# Substitutions in a minibinder against a Cytophagales response regulator receiver domain

The target is a response regulator receiver domain-containing protein from Cytophagales.

Target sequence: MNEANTVIYMADDDADDRYFMRLSLQHVYSSVTIVEAMDGPELLALLGNWSQTPKAQPIQVILLDMNMPKLNGLETLRALKANPLLRHIPAVILSTDAQPAQIAIAYQTGASQYLEKPVSYSGLDQIAQTIRSYYIANRID

Starting binder sequence: PLELAERAARRRRLGFSPEEVLRFAGDPYGFRMAVKKRQRRVPKGSPEAARLAAEYERLSRELKALRRELAQ

Computed backbone of the complex, before any changes:
Amino acid sequence: MNEANTVIYMADDDADDRYFMRLSLQHVYSSVTIVEAMDGPELLALLGNWSQTPKAQPIQVILLDMNMPKLNGLETLRALKANPLLRHIPAVILSTDAQPAQIAIAYQTGASQYLEKPVSYSGLDQIAQTIRSYYIANRID
Amino acid sequence: PLELAERAARRRRLGFSPEEVLRFAGDPYGFRMAVKKRQRRVPKGSPEAARLAAEYERLSRELKALRRELAQ
């Protein structure tokens, strides 16, 4: 049995943002498996396959960029929460925008957290630590 | 000092205010995010969009190289 049982899904159309977030997540929790998608439809397809896979490893959290082509983060969140097989998975919105109205709509749609994308490497590591503490650390406890 | 002035002038030509240029003078990651935010406000295919995209890619390459050096 492998020690890498922690699975995170991440959707963001910016390959560089995915790269930096992946490095920060791996820095704070080196055994994490990160499944990446470039947009909402790709994320939903990957999760659809996951939900149909017997004995698939549980998904600890979905990280969802707000600004994506085709389906933005909010539209993707709605689709996740409308699906009975997926709606139990916590979803965290990451956005460069912190307008209160947008945050409120995200929580009303079922987001577990809304986090502003940081402006520094230390902020990125703090986001990764928040994700570890709230959605991954159950293994430590 | 000349390279700092040239960098500031380039950022001003990209449309960043004097306050933004000062704020990000020593913060290439923060500036990268500011460029990303500006990209959403400009028309696709415009000359401004092309200049912002080029700066974004330049900053990303520099930051990836820096991150690899510090990841010991």
């Amino acid at each position: 049995m492998n020690e890498a049982n922690t699975v995170i899904y991440m959707a963001d159309d910016d390959a560089d943002d995915r790269y930096f977030m992946r490095l920060s997540l791996q820095h704070v929790y080196s055994s994490v498996t990160i499944v990446e998608a470039m947009d909402g439809p790709e994320l939903l397809a990957l999760l659809g396959n996951w939900s149909q896979t017997p004995k698939a490893q549980p998904i600890q959290v979905i990280l969802l960029d707000m600004n994506m082509p085709k389906l933005n983060g909010l539209e993707t969140l709605r689709a996740l929460k409308a699906n009975p097989l997926l709606r139990h998975i916590p979803a965290v919105i990451l956005s460069t925008d912190a307008q209160p109205a947008q945050i409120a709509i995200a929580y009303q749609t079922g987001a577990s957290q809304y986090l502003e994308k940081p402006v520094s490497y230390s902020g990125l590591d703090q986001i990764a630590q928040t994700i570890r503490s709230y959605y991954i650390a159950n293994r430590i406890d | 000092p000349l390279e700092l002035a040239e960098r500031a002038a380039r950022r001003r030509r990209l449309g960043f205010s004097p306050e933004e240029v000062l704020r990000f003078a020593g913060d290439p990651y923060g500036f990268r995010m500011a460029v990303k935010k500006r990209q959403r406000r400009v028309p696709k295919g415009s000359p401004e969009a092309a200049r912002l995209a080029a700066e974004y890619e330049r900053l990303s390459r520099e930051l990836k190289a820096l991150r690899r050096e510090l990841a010991q």

None of these binders was made or tested, so every structure and outcome is a computed prediction.

## Trial 1: Y29→R + K36→L + Y56→L

Binder Y29 rests against target F20, V119, S120 and Y121. Binder K36 forms salt bridges with target D14 and D17, close to the like-charged K117, and binder Y56 hydrogen-bonds to D14. Is the triple variant a tighter or a looser binder than the starting design?

Result: Looser, by prediction.

The variant cannot be placed reliably on the target. Losing either the aromatic packing or the polar pairings could hurt, but their effects cannot be separated here.

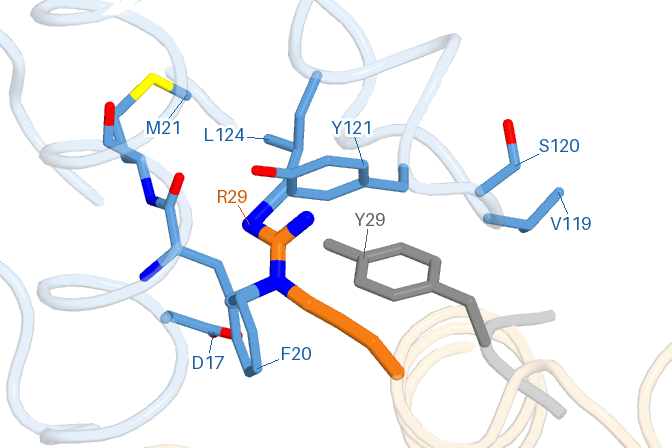
Y29→R near target F20, V119 and Y121, with the old side chain gray, the new one orange and target residues blue. Here and below, any dashes link polar atoms that lie close in one sampled model; the description keeps to bonds found in a majority of the models.

## Trial 2: R32→N + R40→K + R67→Y

Binder R32 pairs with target D14 and D17, and binder R40 hydrogen-bonds to target T96. Binder R67 contacts target L23, S24 and Y121 and pairs with D125. Do these substitutions make the binder stickier?

Result: No, it is predicted to be less sticky.

No dependable pose emerges. Giving up positive charges beside aspartates is a plausible cause, though no single substitution can be blamed.

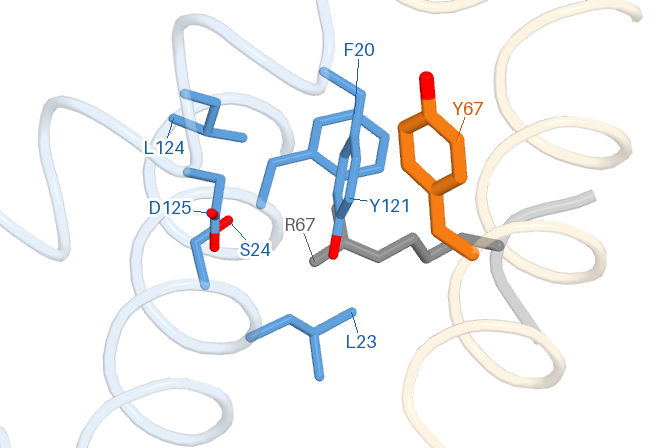
R67→Y near target L23, S24, Y121 and D125.

## Trial 3: K64→F

Binder K64 forms a salt bridge with target D16 and lies against Y19 and F20. Where does the phenylalanine variant stand against the best design so far?

Result: Behind it in predicted binding.

Its placement is uncertain. A ring might suit the aromatic neighbours, but it cannot pair with D16, which may matter at this stage.

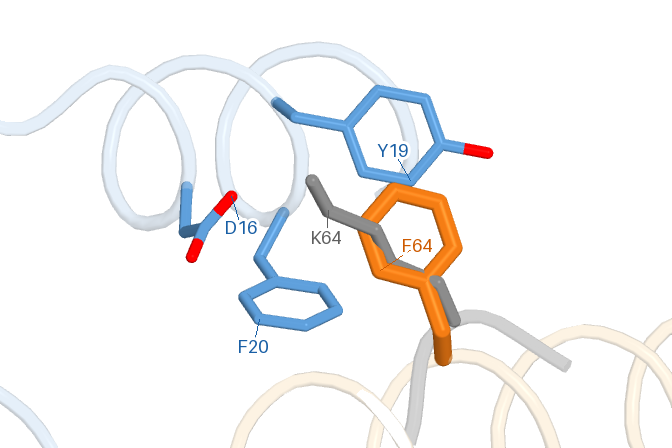
K64→F near target D16, Y19 and F20.

## Trial 4: R68→T

Binder R68, in helix 3, has no lasting contact with the target. Were the binder to carry threonine here, how would it fare?

Result: Likely on par with the best design so far, according to the prediction.

Threonine makes no lasting contact either, which probably explains the indifference. The starting design stays.

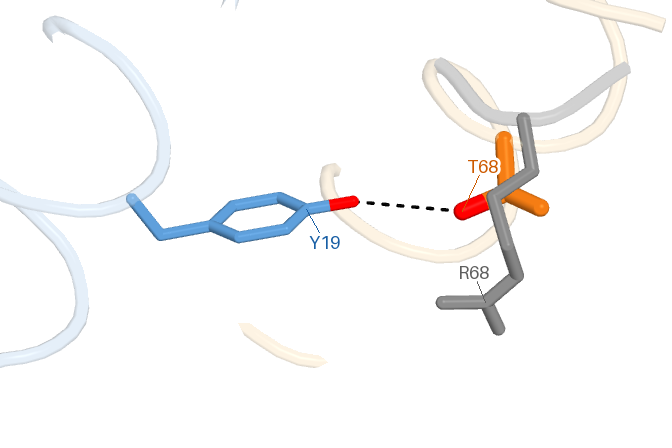
R68→T near target Y19.

## Trial 5: R40→V

Binder R40 reaches from helix 2 to hydrogen-bond with target T96. Does a valine variant hold on more tightly?

Result: Seemingly not; its predicted grip loosens.

The variant finds no convincing position. Valine's short, nonpolar side chain cannot make that hydrogen bond, on which the starting design may depend.

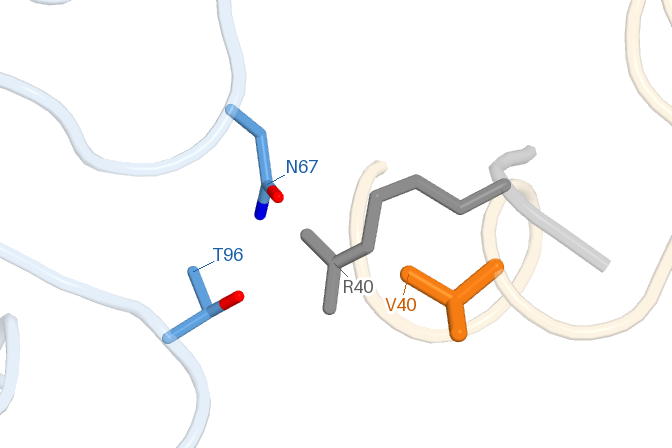
R40→V near target N67 and T96.

## Trial 6: Y56→F

Binder Y56, in helix 3, leans on target D14 and hydrogen-bonds to it. Phenylalanine keeps the ring without the hydroxyl. Is this variant a tighter or a looser binder?

Result: Tighter, by prediction, and Y56→F is carried forward.

F56 only grazes D14. Binder R32 leaves target F20 and gains a salt bridge to D16, which binder S60 and K64 release. Binder K37 gains a hydrogen bond to the target K117 backbone, and binder F24 meets target V119. Removing the hydroxyl may let the binder settle into a better arrangement.

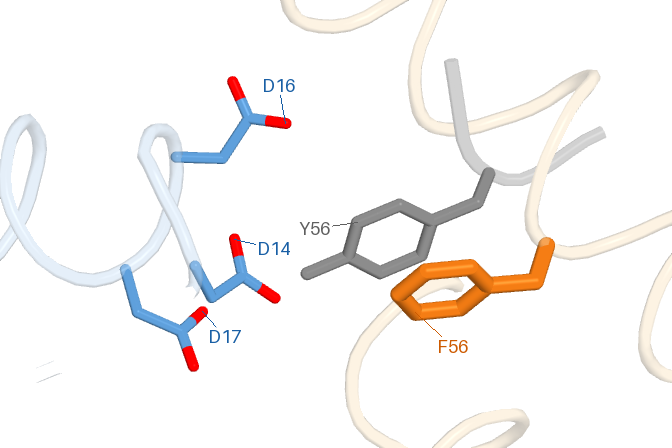
Y56→F near target D14, D16 and D17.

## Trial 7: K37→T

Binder K37 now lies against target T96 and V119, pairs with E116 and hydrogen-bonds to the K117 backbone. Does threonine make the binder stickier?

Result: No, it is predicted to be far less sticky.

No reliable pose remains. Threonine probably lacks both the reach and the charge to replace those contacts.

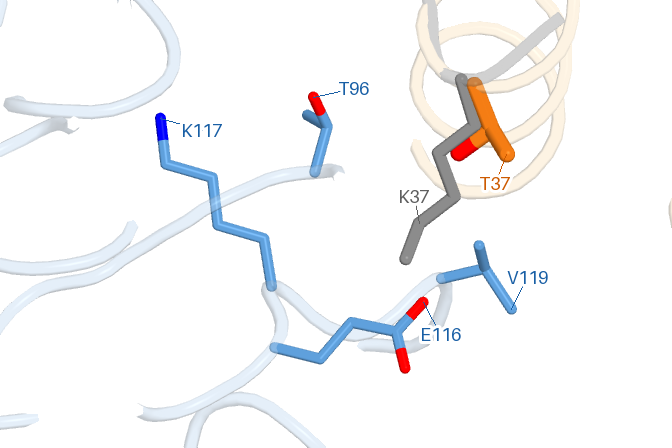
K37→T near target T96, E116, K117 and V119, with the variant laid onto the earlier design's pose.

## Trial 8: A54→R

Binder A54, in helix 3, makes no steady contact with the target. Where does an arginine variant stand against the best design so far?

Result: Far behind it in predicted binding.

The variant cannot be positioned with confidence, and the contacts do not explain why. A large, charged side chain might disturb the binder's own fold.

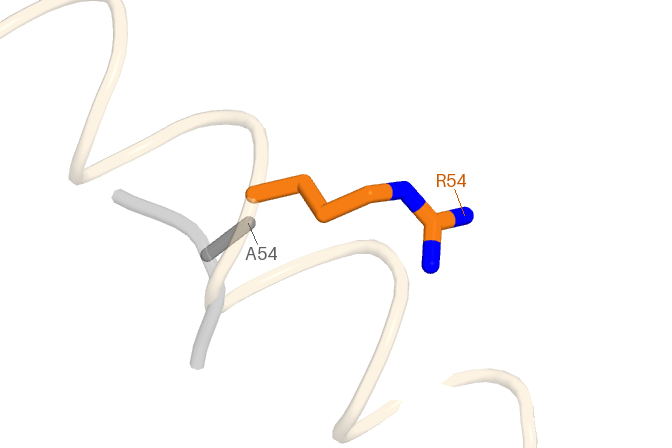
A54→R, with no target residue close enough to draw.

## Trial 9: L14→E + P28→Y + R51→E

Binder L14 lies in a loop, P28 in helix 2 and R51 in helix 3. None steadily touches the target. How would a binder carrying all three substitutions fare?

Result: Likely far better, according to the prediction, and all three are carried forward.

The new residues also make no steady target contact. Elsewhere, binder A25 meets target F20 and binder L70 meets target Y19, while binder F24 and Y29 leave target V119 and Y121, respectively. The effect seems indirect, perhaps through the binder's shape or charge, and cannot be credited to one substitution.

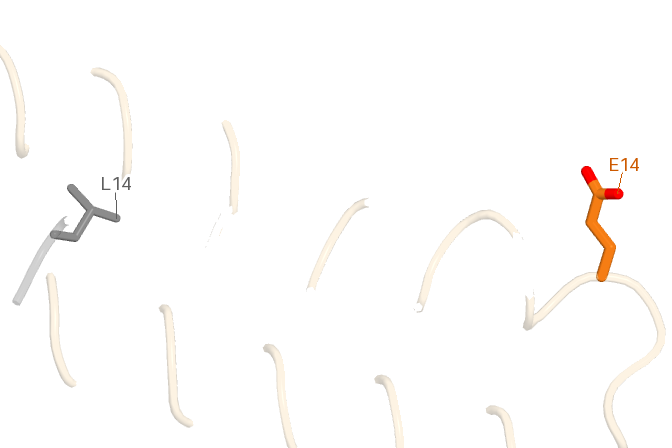
L14→E, with the old binder laid onto the new pose and no target residue close enough to draw.

## Trial 10: A25→I

Binder A25, in helix 2, now sits against target F20. Does the larger isoleucine hold on more tightly?

Result: Seemingly not; the predicted grip loosens.

I25 keeps no steady target contact. Binder L22 meets F20 instead, binder E19 hydrogen-bonds to target H27, and binder L70 leaves target Y19. The branched side chain may be too bulky, shifting the binder.

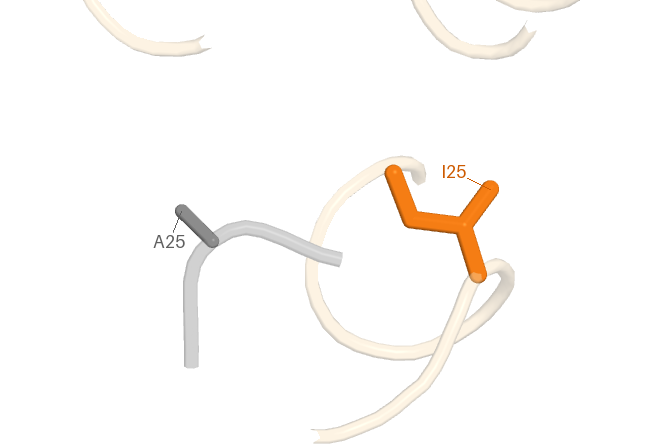
A25→I, with the old binder laid onto the new pose and no target residue close enough to draw.

## Trial 11: M33→L

Binder M33, in helix 2, nestles against target K117 and V119. Is the leucine variant a tighter or a looser binder?

Result: Much looser, by prediction.

L33 keeps K117 but trades V119 for target P118. Among other shifts, binder Y29 leaves target S120 and contacts D16 and D17. Both side chains are hydrophobic, so methionine's slender, flexible shape probably makes the difference.

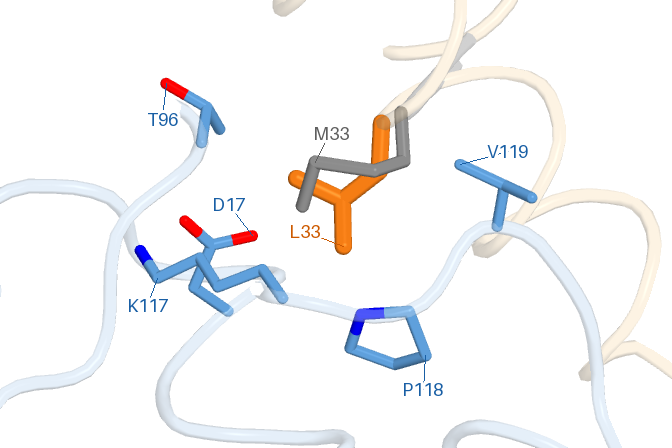
M33→L near target K117, P118 and V119.

## Trial 12: R40→V

The substitution from trial 5 returns, now in a binder with four other changes. Binder R40 still hydrogen-bonds to target T96. Does valine make this version stickier?

Result: No, it is predicted to be about equally sticky, and R40 stays.

V40 only brushes target T96 and D97. The improved interface may no longer need the hydrogen bond, so a substitution's cost can depend on the design around it.

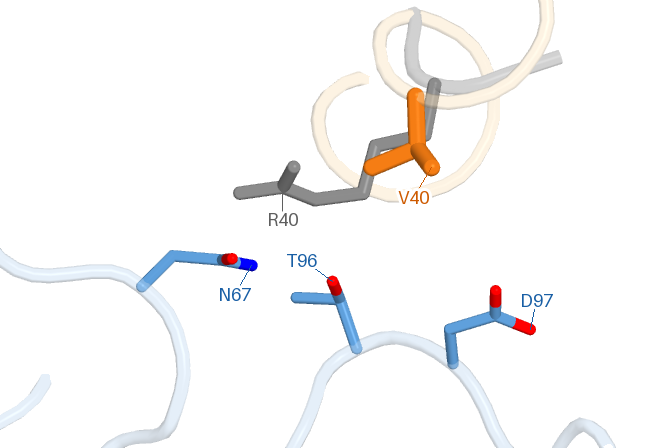
R40→V near target N67, T96 and D97.

## Trial 13: M33→R

Binder M33 still rests on target K117 and V119. Arginine is also long and flexible, but charged. Where does this variant stand against the best design so far?

Result: Far behind it in predicted binding.

No trustworthy pose is found. A positive charge probably sits badly beside a lysine and a valine. Taken with M33→L, this suggests that the position needs both an unbranched shape and a nonpolar character.

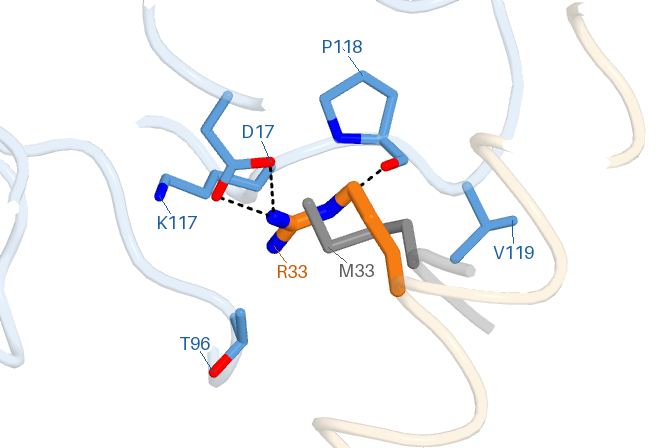
M33→R near target K117, P118 and V119.

## Trial 14: S17→T

Binder S17 sits in a loop, without steady target contact. How would the binder fare with threonine there?

Result: Likely on par with the best design so far, according to the prediction.

T17 also stays clear of the target, so the extra methyl group probably has little to affect. S17 is kept.

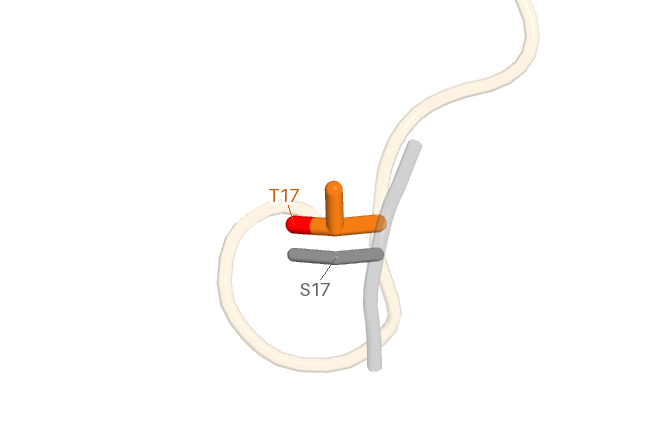
S17→T, with no target residue close enough to draw.

## Trial 15: L63→F

Binder L63, in helix 3, lies against target D16 and F20. Does the phenylalanine variant hold on more tightly?

Result: Seemingly not; its predicted grip loosens greatly.

F63 keeps both neighbours and adds target Y19, while binder L22 meets target L23. However, binder A25 loses target F20 and binder L70 loses Y19. The bigger ring may push other parts of the interface apart.

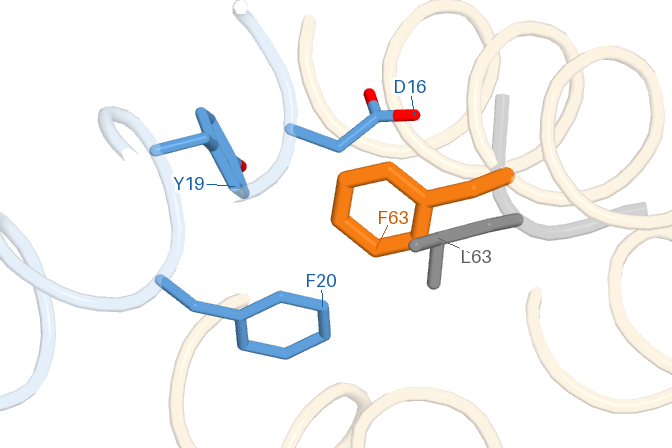
L63→F near target D16, Y19 and F20.

## Trial 16: G26→W

Binder G26, in helix 2, has no side chain and only skims target F20 and Y121. Is the tryptophan variant a tighter or a looser binder?

Result: Tighter, by prediction, and G26→W is carried forward.

W26 settles against target F20, L23, Y121 and L124. Its broad ring probably covers hydrophobic surface that glycine leaves open, outweighing the loss of binder Y29's contact with target S120 and binder L70's with target Y19.

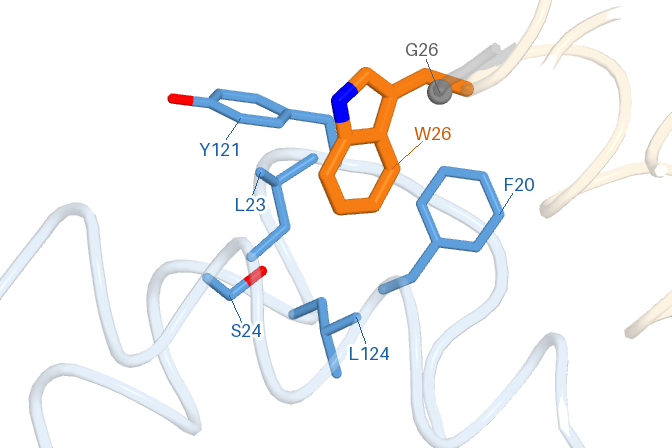
G26→W near target F20, L23, Y121 and L124.

## The final design

The best design overall carries L14→E + G26→W + P28→Y + R51→E + Y56→F. It is predicted to bind far better than the start, with a confidently modelled interface.

Final binder sequence: PLELAERAARRRREGFSPEEVLRFAWDYYGFRMAVKKRQRRVPKGSPEAAELAAEFERLSRELKALRRELAQ

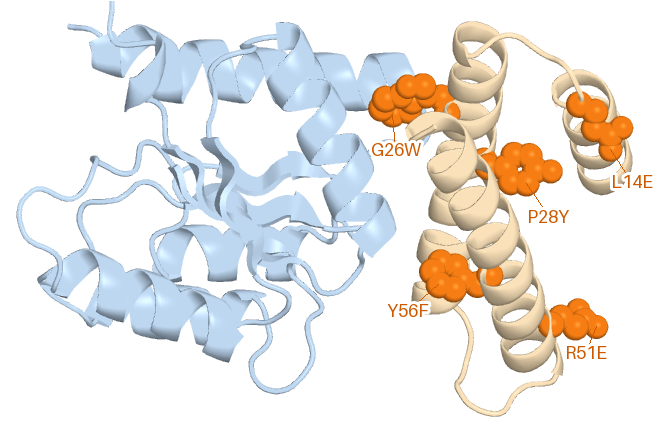
The final complex, with the target pale blue, the binder pale orange and the side chains that differ from the start as orange spheres.

## What this target wants from a binder

The predictions favor covering the target's hydrophobic patch of F20, L23, Y121 and L124, mainly from binder helix 2. Binder W26 and Y29 supply aromatic rings, and Y29 also hydrogen-bonds to the target P118 backbone. Size matters around target F20: tryptophan suits binder position 26, but alanine does better than isoleucine at 25, and leucine far better than phenylalanine at 63.

In the final model, long, positive side chains meet the target's acidic D14, D16 and D17. Binder R32, K36 and R67 provide them, though none was changed alone. At nearby binder position 56, phenylalanine is favored over tyrosine despite the lost hydrogen bond.

Along target E116 to V119, the predictions favor slender, nonpolar methionine at binder position 33 and long, charged lysine at 37. They argue strongly against leucine or arginine at 33 and threonine at 37. Binder R40, which ends up hydrogen-bonded to target N67, seems less important once the interface improves.

Positions without target contacts also deserve care. Binder positions 17 and 68 tolerate threonine, but the predictions strongly disfavor arginine at 54 and strongly favor E14, Y28 and E51 as a set.